Substitutions in an antibody Fv modelled against a Bacillus DUF6973 domain

An isoleucine at the end of a helix sits amid a largely hydrophobic patch on the target, a DUF6973 domain-containing protein from Bacillus. All structures and outcomes here are computed, with each effect judged from a predicted interface and nothing measured in the laboratory. Numbering is sequential along each chain, not by an antibody scheme.

Target sequence: MNMAKAYYPSSTHNGKGDAFRHSYWNALMCKSIGCSNAKIVADNHERYNPGPQKEHDMDYYNNQKGRDMYQWRVHNGWSVSPQAMADNLRQDIRNGLLKYISYQYDSNGSLWWTNQ

Starting Fv: VH: DVQLQESGPSLVKPSQTLSLTCSVTGDSITNGFWSWIRKFPGNRLEYMGFVVTEEFAVYNPSLKSRISITRDTSKNQYYLDLNSVTTEDTATYYCANVGGEYWGQGTLVTVSA VL: DIVLTQSPATLSVTPGNSVSLSCRASQSVSSYLHWYQQKSHESPRLLIKYASTLESGIPSRFSGSGSGTDFTLSINSVETEDFGMYFCQQSYKLPFTFGGGTKLEIK

Predicted complex (target, then binder):
């Protein structure tokens, strides 16, 4: 989503911007259709977009983290506005709670925590 | 104050493609998920599907090979294309966000020779 | 597909009286059941989401109850602006489906 580009303008494919984008749209989808359906939609999206297993592992993880954040906010009675959820995920990324792929030390890429 | 408005033809011939546009104002289309719903004569409503990204949408299986729902974030619009229409596709077509909080006014599309 | 059966098909009521509209699902939809009102020549309007949560801006005379397969929309002291069609919709399982509707009309 365009928020990811605004927040992470230097991020490459599979970078921290992608981590934000995947987790954020999963949180939005939980709000719109419930987290059970959001998981089905997100998993189908991964199946229809072939690619290396580490990219799928990253996406499944970050998708789940977006849904977890939504459910946590609901459990605690906190706002689930798009901005509140985006702010939460930006902090999660700063705190290393999501994953991305870095090509800095391995031309094939490796999984890293978002605070690395 | 999010607002949605459908536009497109009111009359389509059988076997042609029905193409509709939904214009969204008051929020970015990237902040939600956007659906097409139709109401047949006799008050039967059908959830046709919704767009998720530029590359991905979820469709009602009853329409699967005939339907395409896409979006254009630069225009803040999303679209319905329904191929190979028959008179059974005559309905009022609504755009709406998936949660159902915001709806367009609806547009009647008649499929007739 | 999950079939939602609304009853009665038509409900006649004198303004000021209270009514209940039924929606039954062919299999459990948990609490993922929503209610819409549609008046003549208007778009659907969300009234109740997730079985019992009143949408912002909807009068408190509307309420929803139920879970699983049996759901009820209640209107306490019906007003003249309440006449029209009422639809239930489930968001538990794709594809999402609507009920056949209940027409609320003046007695």
């Amino acid at each position: 989503m365009n928020m990811a580009k605004a927040y992470y303008p230097s991020s490459t494919h599979n970078g921290k911007g992608d981590a934000f984008r995947h987790s954020y749209w999963n949180a939005l989808m939980c709000k719109s259709i419930g987290c059970s359906n959001a998981k089905i939609v997100a998993d189908n999206h991964e199946r229809y977009n072939p690619g290396p297993q580490k990219e799928h592992d990253m996406d499944y993880y970050n998708n789940q983290k977006g849904r977890d954040m939504y459910q946590w906010r609901v459990h605690n009675g906190w706002s689930v506005s798009p901005q509140a959820m985006a702010d939460n995920l930006r902090q999660d990324i700063r705190n290393g709670l999501l994953k991305y792929i870095s090509y800095q030390y391995d031309s094939n890429g490796s999984l890293w925590w978002t605070n690395q | 104050d999010v607002q949605l408005q459908e536009s497109g033809p009111s009359l389509v011939k059988p076997s042609q493609t029905l193409s509709l546009t939904c214009s969204v104002t008051g929020d970015s289309i990237t902040n939600g998920f956007w659906s097409w719903i139709r109401k047949f004569p006799g008050n039967r409503l059908e959830y046709m599907g919704f767009v998720v990204t530029e590359e991905f949408a979820v469709y009602n299986p009853s329409l699967k090979s005939r339907i395409s729902i896409t979006r254009d974030t630069s225009k803040n619009q999303y679209y319905l294309d329904l191929n190979s229409v028959t008179t059974e596709d005559t309905a009022t077509y609504y755009c709406a966000n998936v949660g159902g909080e915001y709806w367009g006014q609806g547009t009647l599309v008649t499929v007739s020779a | 597909d999950i079939v939602l059966t609304q009853s009665p098909a038509t409900l006649s009521v004198t303004p000021g009286n209270s009514v209940s509209l039924s929606c039954r699902a062919s299999q459990s939809v948990s609490s993922y059941l929503h209610w819409y009102q549609q008046k003549s020549h208007e778009s659907p309007r969300l009234l109740i989401k997730y079985a019992s949560t009143l949408e912002s801006g909807i009068p408190s005379r509307f309420s929803g109850s139920g879970s699983g397969t049996d759901f009820t929309l209640s209107i306490n002291s019906v007003e003249t602006e309440d006449f029209g069609m009422y639809f239930c919709q489930q968001s538990y399982k794709l594809p999402f489906t609507f009920g056949g509707g209940t027409k609320l009309e003046i007695k």

Initially, that isoleucine, target Ile33, meets heavy-chain Val98 and light-chain Phe96. Heavy-chain Phe33 and Val52 together cover target Trp25, Leu28 and Met29, while heavy-chain Phe56 and Val58 rest against target Val41. The backbone of light-chain Ser91 and Tyr92 hydrogen bonds to target Asn37. This design is the current lead until a variant outranks it.

Trial 1 changes heavy-chain asparagine 31 to tyrosine in CDR-H1, and the ranking is essentially unchanged. The asparagine only grazes target Met3, Tyr24 and Leu28. The tyrosine packs against them and Asn2, and hydrogen bonds to the target backbone at Met1 and Met3. These additions bring no evident benefit, perhaps because a chain terminus makes a poor anchor.

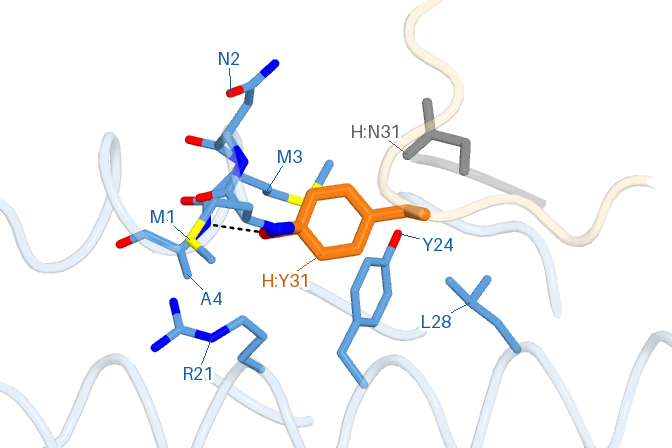
Heavy-chain asparagine 31 to tyrosine near target Met1, Met3 and Tyr24, with the old side chain gray, the new one orange and target residues blue. Each close-up shows one of several predicted models, with close polar atoms joined by dashes; a bond that most other predictions lack is treated as absent in the text.

Trial 2 combines heavy-chain valine 98 to glycine, light-chain tyrosine 50 to alanine and light-chain phenylalanine 96 to tyrosine. It ranks lower, with no reliable placement on the target. Glycine removes a CDR-H3 side chain that covers target Ser32 and Ile33, alanine trims a marginal CDR-L2 contact, and tyrosine brings a hydroxyl toward Ile33. Their effects cannot be separated here.

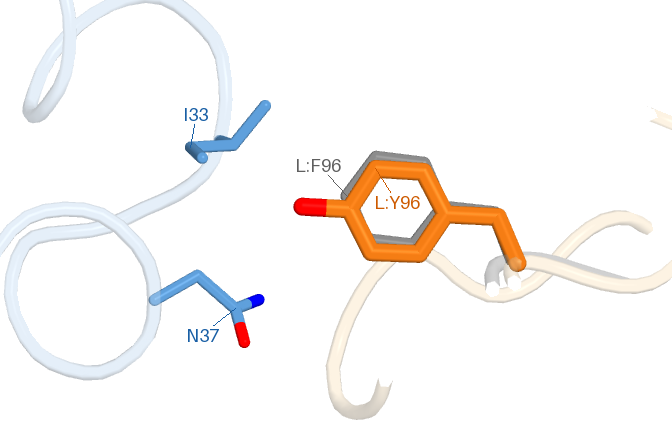
Light-chain phenylalanine 96 to tyrosine, overlaid on the earlier pose beside target Ile33 and Asn37.

In trial 3, heavy-chain phenylalanine 56 to glutamine and light-chain phenylalanine 96 to aspartate rank far worse. The original rings lie against target Val41 and His45 and against Ile33, respectively, and the variant has no dependable pose. A carboxylate beside a hydrophobic isoleucine is a plausible cause.

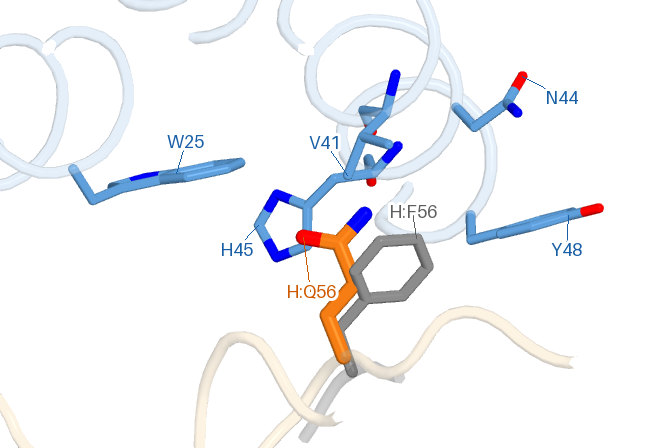
Heavy-chain phenylalanine 56 to glutamine, overlaid on the earlier pose near target Val41 and His45.

Trial 4 pairs light-chain tyrosine 32 to phenylalanine with light-chain tyrosine 92 to histidine, and predicted binding holds level. In CDR-L1, either ring only brushes target Gly34. In CDR-L3, histidine keeps the hydrogen bond to target Asn37, which uses the binder's backbone.

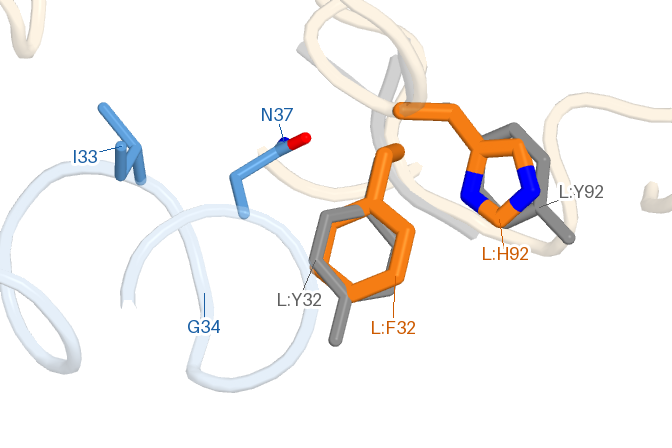
Light-chain tyrosine 92 to histidine and tyrosine 32 to phenylalanine, with target Ile33, Gly34 and Asn37.

Trial 5 makes three heavy-chain substitutions, asparagine 31 to leucine, valine 58 to proline and glycine 99 to serine, and predicted binding is weaker. The pose becomes uncertain. Of the original residues, only the valine packs firmly, against target Val41. Proline could distort its strand, although the other substitutions may contribute.

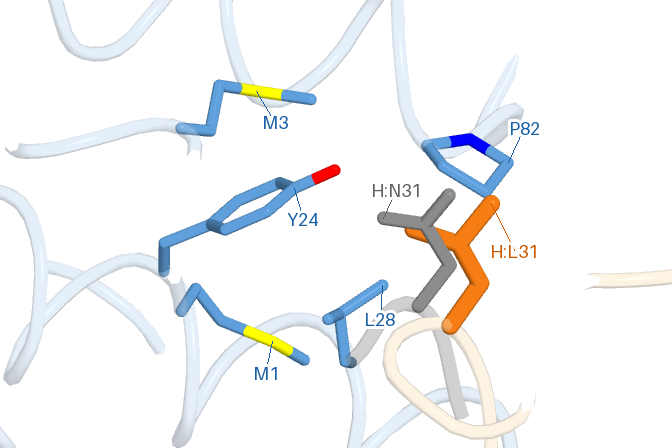
Heavy-chain asparagine 31 to leucine near target Met3, Tyr24 and Leu28.

Light-chain serine 91 to histidine, in trial 6, ranks about the same. The backbone hydrogen bond to target Asn37 survives, which suggests that this CDR-L3 position has room for a larger side chain but gains little from histidine.

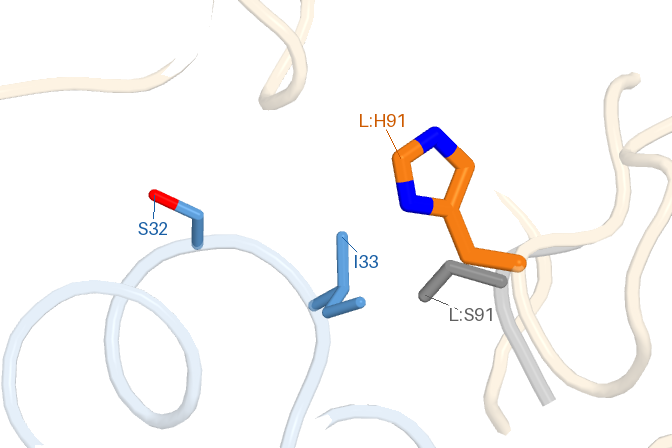
Light-chain serine 91 to histidine beside target Ser32 and Ile33.

Trial 7 introduces heavy-chain phenylalanine 50 to isoleucine, heavy-chain phenylalanine 56 to asparagine and light-chain leucine 94 to valine. The variant ranks much lower, and no trustworthy complex emerges. It gives up the ring against target Val41 and His45, another that skims Met29 and Ile33, and some bulk near Asn37. Any of these losses could matter.

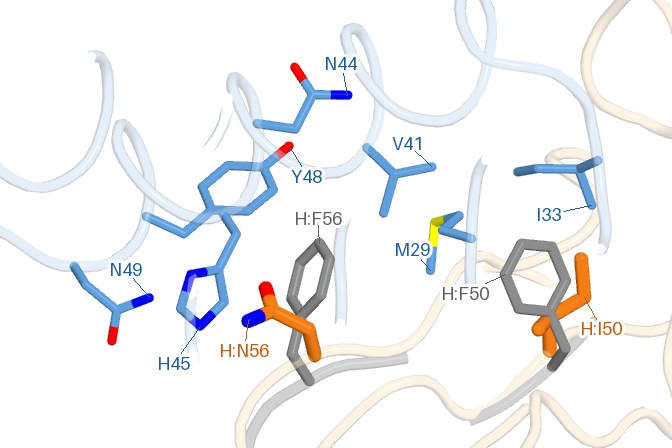
Heavy-chain phenylalanine 56 to asparagine and phenylalanine 50 to isoleucine, overlaid on the earlier pose near target Met29, Ile33, Val41 and His45.

With heavy-chain phenylalanine 50 to leucine and light-chain tyrosine 92 to phenylalanine, trial 8 ranks far worse. Again the pose is unreliable. Light-chain position 92 reaches target Asn37 through its backbone and has already accepted histidine, so suspicion falls on heavy-chain position 50. Its ring makes little target contact but may support neighbouring side chains.

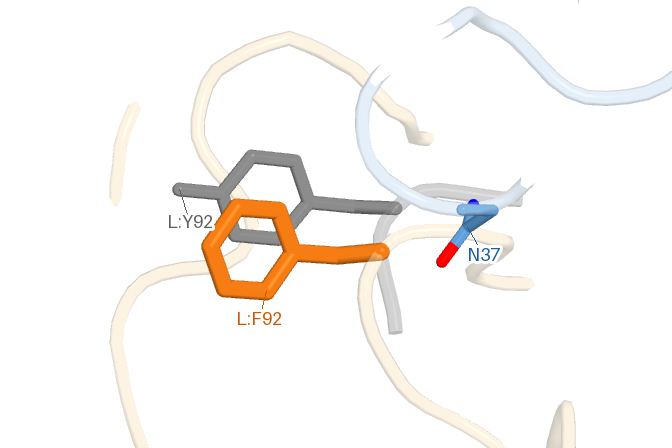
Light-chain tyrosine 92 to phenylalanine beside target Asn37.

Trial 9 joins heavy-chain phenylalanine 56 to tyrosine with light-chain tyrosine 32 to tryptophan. Predicted binding is stronger, and this becomes the current lead. The CDR-H2 tyrosine preserves packing on target Val41 and His45 and adds a hydrogen bond to the Val41 backbone. The broader tryptophan ring turns a glancing contact with target Ile33 and Gly34 into full packing. Either or both may account for the gain.

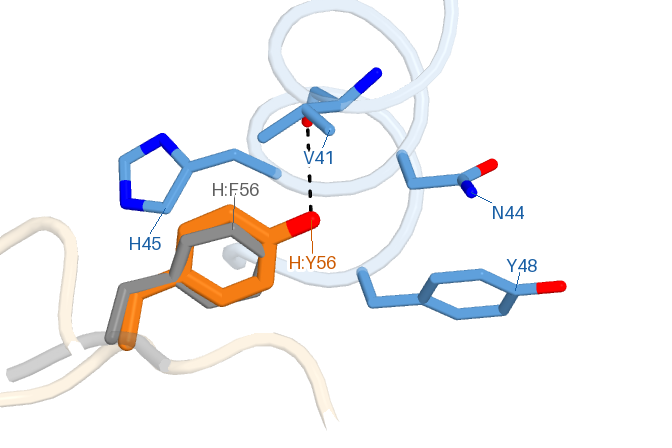
Heavy-chain phenylalanine 56 to tyrosine with target Val41, Asn44 and His45.

In trial 10, heavy-chain tyrosine 56 to serine and light-chain tyrosine 50 to asparagine leave the ranking about where it is. Serine still meets target His45 but loses Val41, asparagine drops the faint contacts with target Lys31 and Ser32, and heavy-chain Val98 no longer packs on Ser32. Neither ring appears essential in this background.

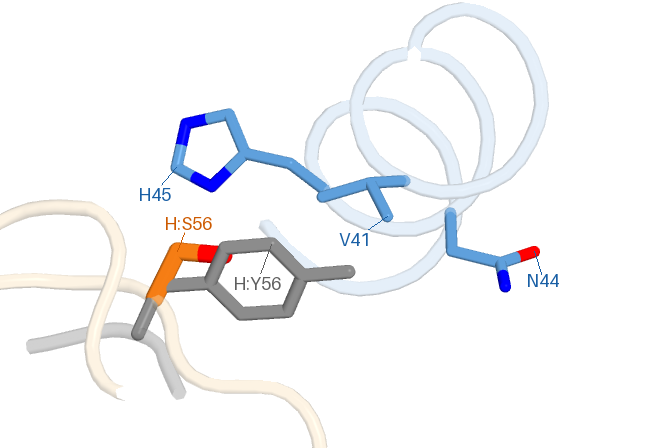
Heavy-chain tyrosine 56 to serine near target Val41 and His45.

Trial 11 changes only light-chain phenylalanine 96 to tyrosine, and predicted binding is much weaker. The phenylalanine packs on target Ile33, whereas the variant cannot be placed with confidence. The added hydroxyl probably crowds the site or is buried without a partner, which could also explain trial 2.

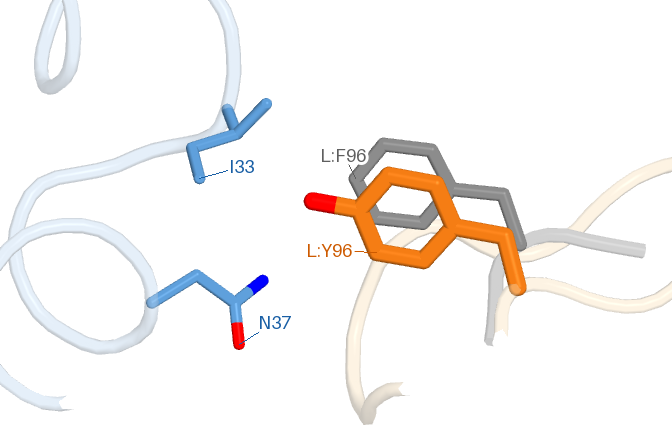
Light-chain phenylalanine 96 to tyrosine beside target Ile33 and Asn37.

Heavy-chain glycine 32 to aspartate ranks higher in trial 12 and is carried into the current lead. Glycine makes no consistent contact from this CDR-H1 position, while aspartate hydrogen bonds to target Ser32, whose hydroxyl suits a carboxylate. Heavy-chain Val98 meanwhile loses its packing on that serine.

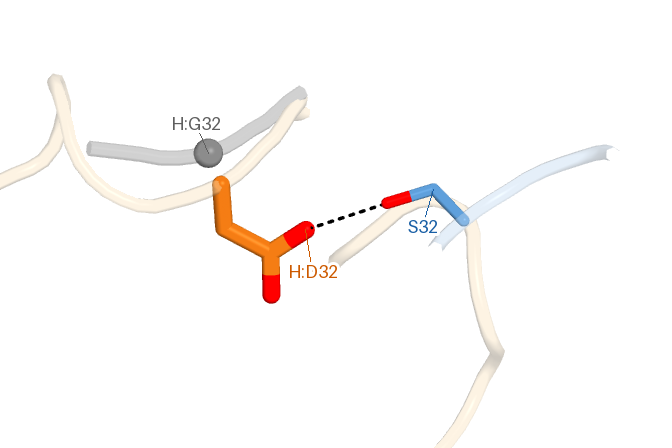
Heavy-chain glycine 32 to aspartate beside target Ser32.

Trial 13 brings together heavy-chain tyrosine 56 to aspartate, light-chain tyrosine 50 to lysine and light-chain serine 91 to glycine, with no clear change in rank. The new aspartate gives up target Val41 but hydrogen bonds to His45. Lysine makes no lasting contact, and glycine loses the bond to target Asn37. Heavy-chain Asp32 releases target Ser32 and heavy-chain Asn31 leaves target Pro82. New packing by heavy-chain Phe50 and Val52 and light-chain Leu94 may compensate.

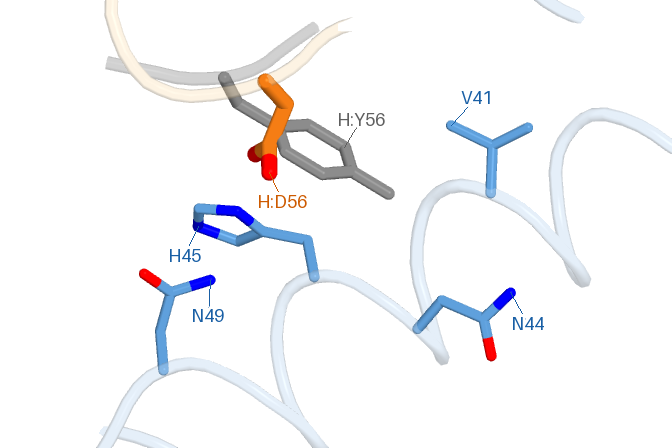
Heavy-chain tyrosine 56 to aspartate near target Val41 and His45.

Trial 14 combines heavy-chain phenylalanine 50 to leucine, heavy-chain tyrosine 56 to lysine and light-chain tyrosine 50 to aspartate. It ranks far lower and lacks a credible pose. Lysine may suit target His45 poorly, and aspartate replaces only a marginal contact. Loss of the ring near target Met29 and Ile33 is the feature shared with trials 7 and 8, though it is never tested alone.

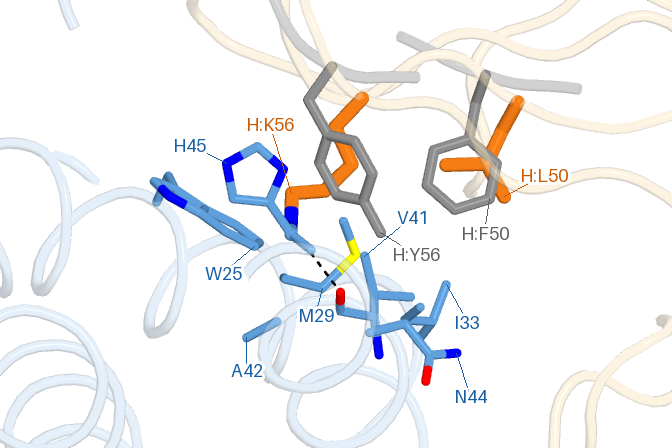
Heavy-chain tyrosine 56 to lysine and phenylalanine 50 to leucine, with target Met29, Ile33, Val41 and His45.

In trial 15, heavy-chain glutamate 55 to aspartate, heavy-chain glycine 99 to threonine and light-chain leucine 94 to isoleucine rank better, and all three enter the current lead. Threonine packs on target Ser32 where glycine has no steady contact. Aspartate newly grazes target His45, and isoleucine, like leucine, only skims Asn37 and Val41. The threonine is the most visible change but is not isolated. Heavy-chain Asp32 loses its bond to target Ser32, so the gain does not depend on keeping it.

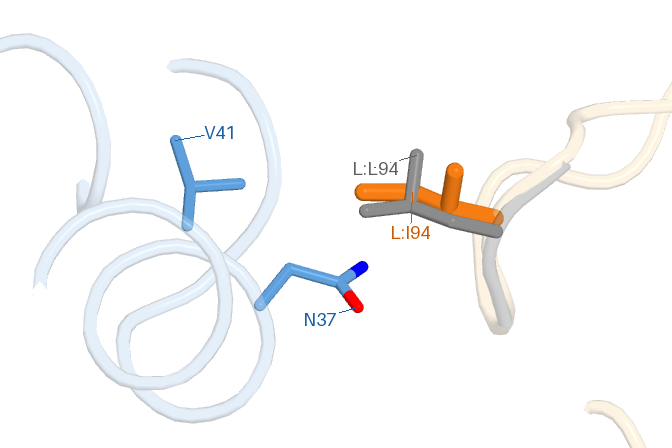
Light-chain leucine 94 to isoleucine near target Asn37 and Val41.

Light-chain tyrosine 92 to lysine, in trial 16, ranks on a par with the current lead and is not retained. The backbone bond to target Asn37 persists, as it does with histidine, and light-chain Ile94 now packs on that asparagine without evident benefit.

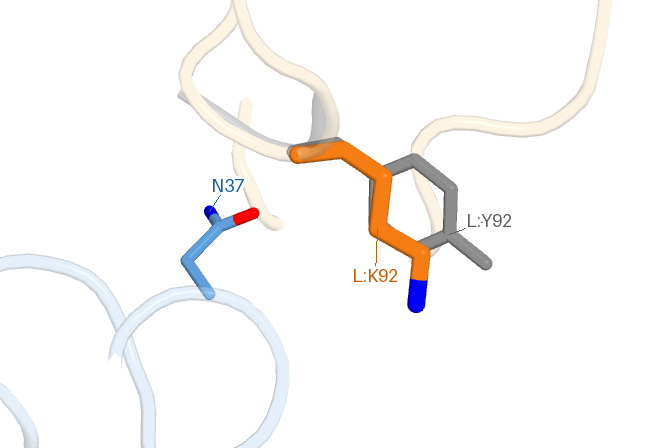
Light-chain tyrosine 92 to lysine beside target Asn37.

The best design is that of trial 15, which carries heavy-chain Asp32, Asp55, Tyr56 and Thr99 and light-chain Trp32 and Ile94. It ranks far higher than the start, although its predicted interface is only moderately confident.

Final Fv: VH: DVQLQESGPSLVKPSQTLSLTCSVTGDSITNDFWSWIRKFPGNRLEYMGFVVTEDYAVYNPSLKSRISITRDTSKNQYYLDLNSVTTEDTATYYCANVTGEYWGQGTLVTVSA VL: DIVLTQSPATLSVTPGNSVSLSCRASQSVSSWLHWYQQKSHESPRLLIKYASTLESGIPSRFSGSGSGTDFTLSINSVETEDFGMYFCQQSYKIPFTFGGGTKLEIK

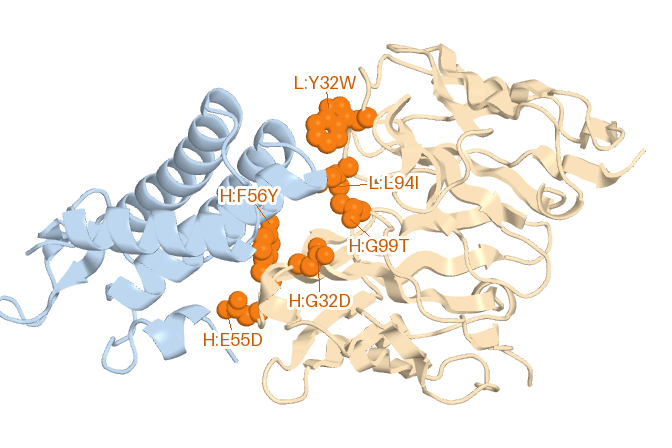
The final complex, with the target pale blue, the binder pale orange and side chains that differ from the start as orange spheres.

The predictions favor hydrophobic cover for the helical patch: heavy-chain Phe33 and Val52 around target Trp25, Leu28 and Met29, heavy-chain Val58 on target Val41, and heavy-chain Val98 with light-chain Phe96 and Trp32 around target Ile33. Near target Ser32, they favor small polar side chains, heavy-chain Asp32 and Thr99, over glycines. Heavy-chain position 56 suits tyrosine against target Val41 and His45, though serine and aspartate are tolerated in combinations. Light-chain positions 91 and 92 engage target Asn37 through their backbone and accept varied side chains. The clearest thing to avoid is a polar group at light-chain position 96, even a single hydroxyl. On less direct evidence, the predictions also disfavor an aliphatic replacement for heavy-chain Phe50.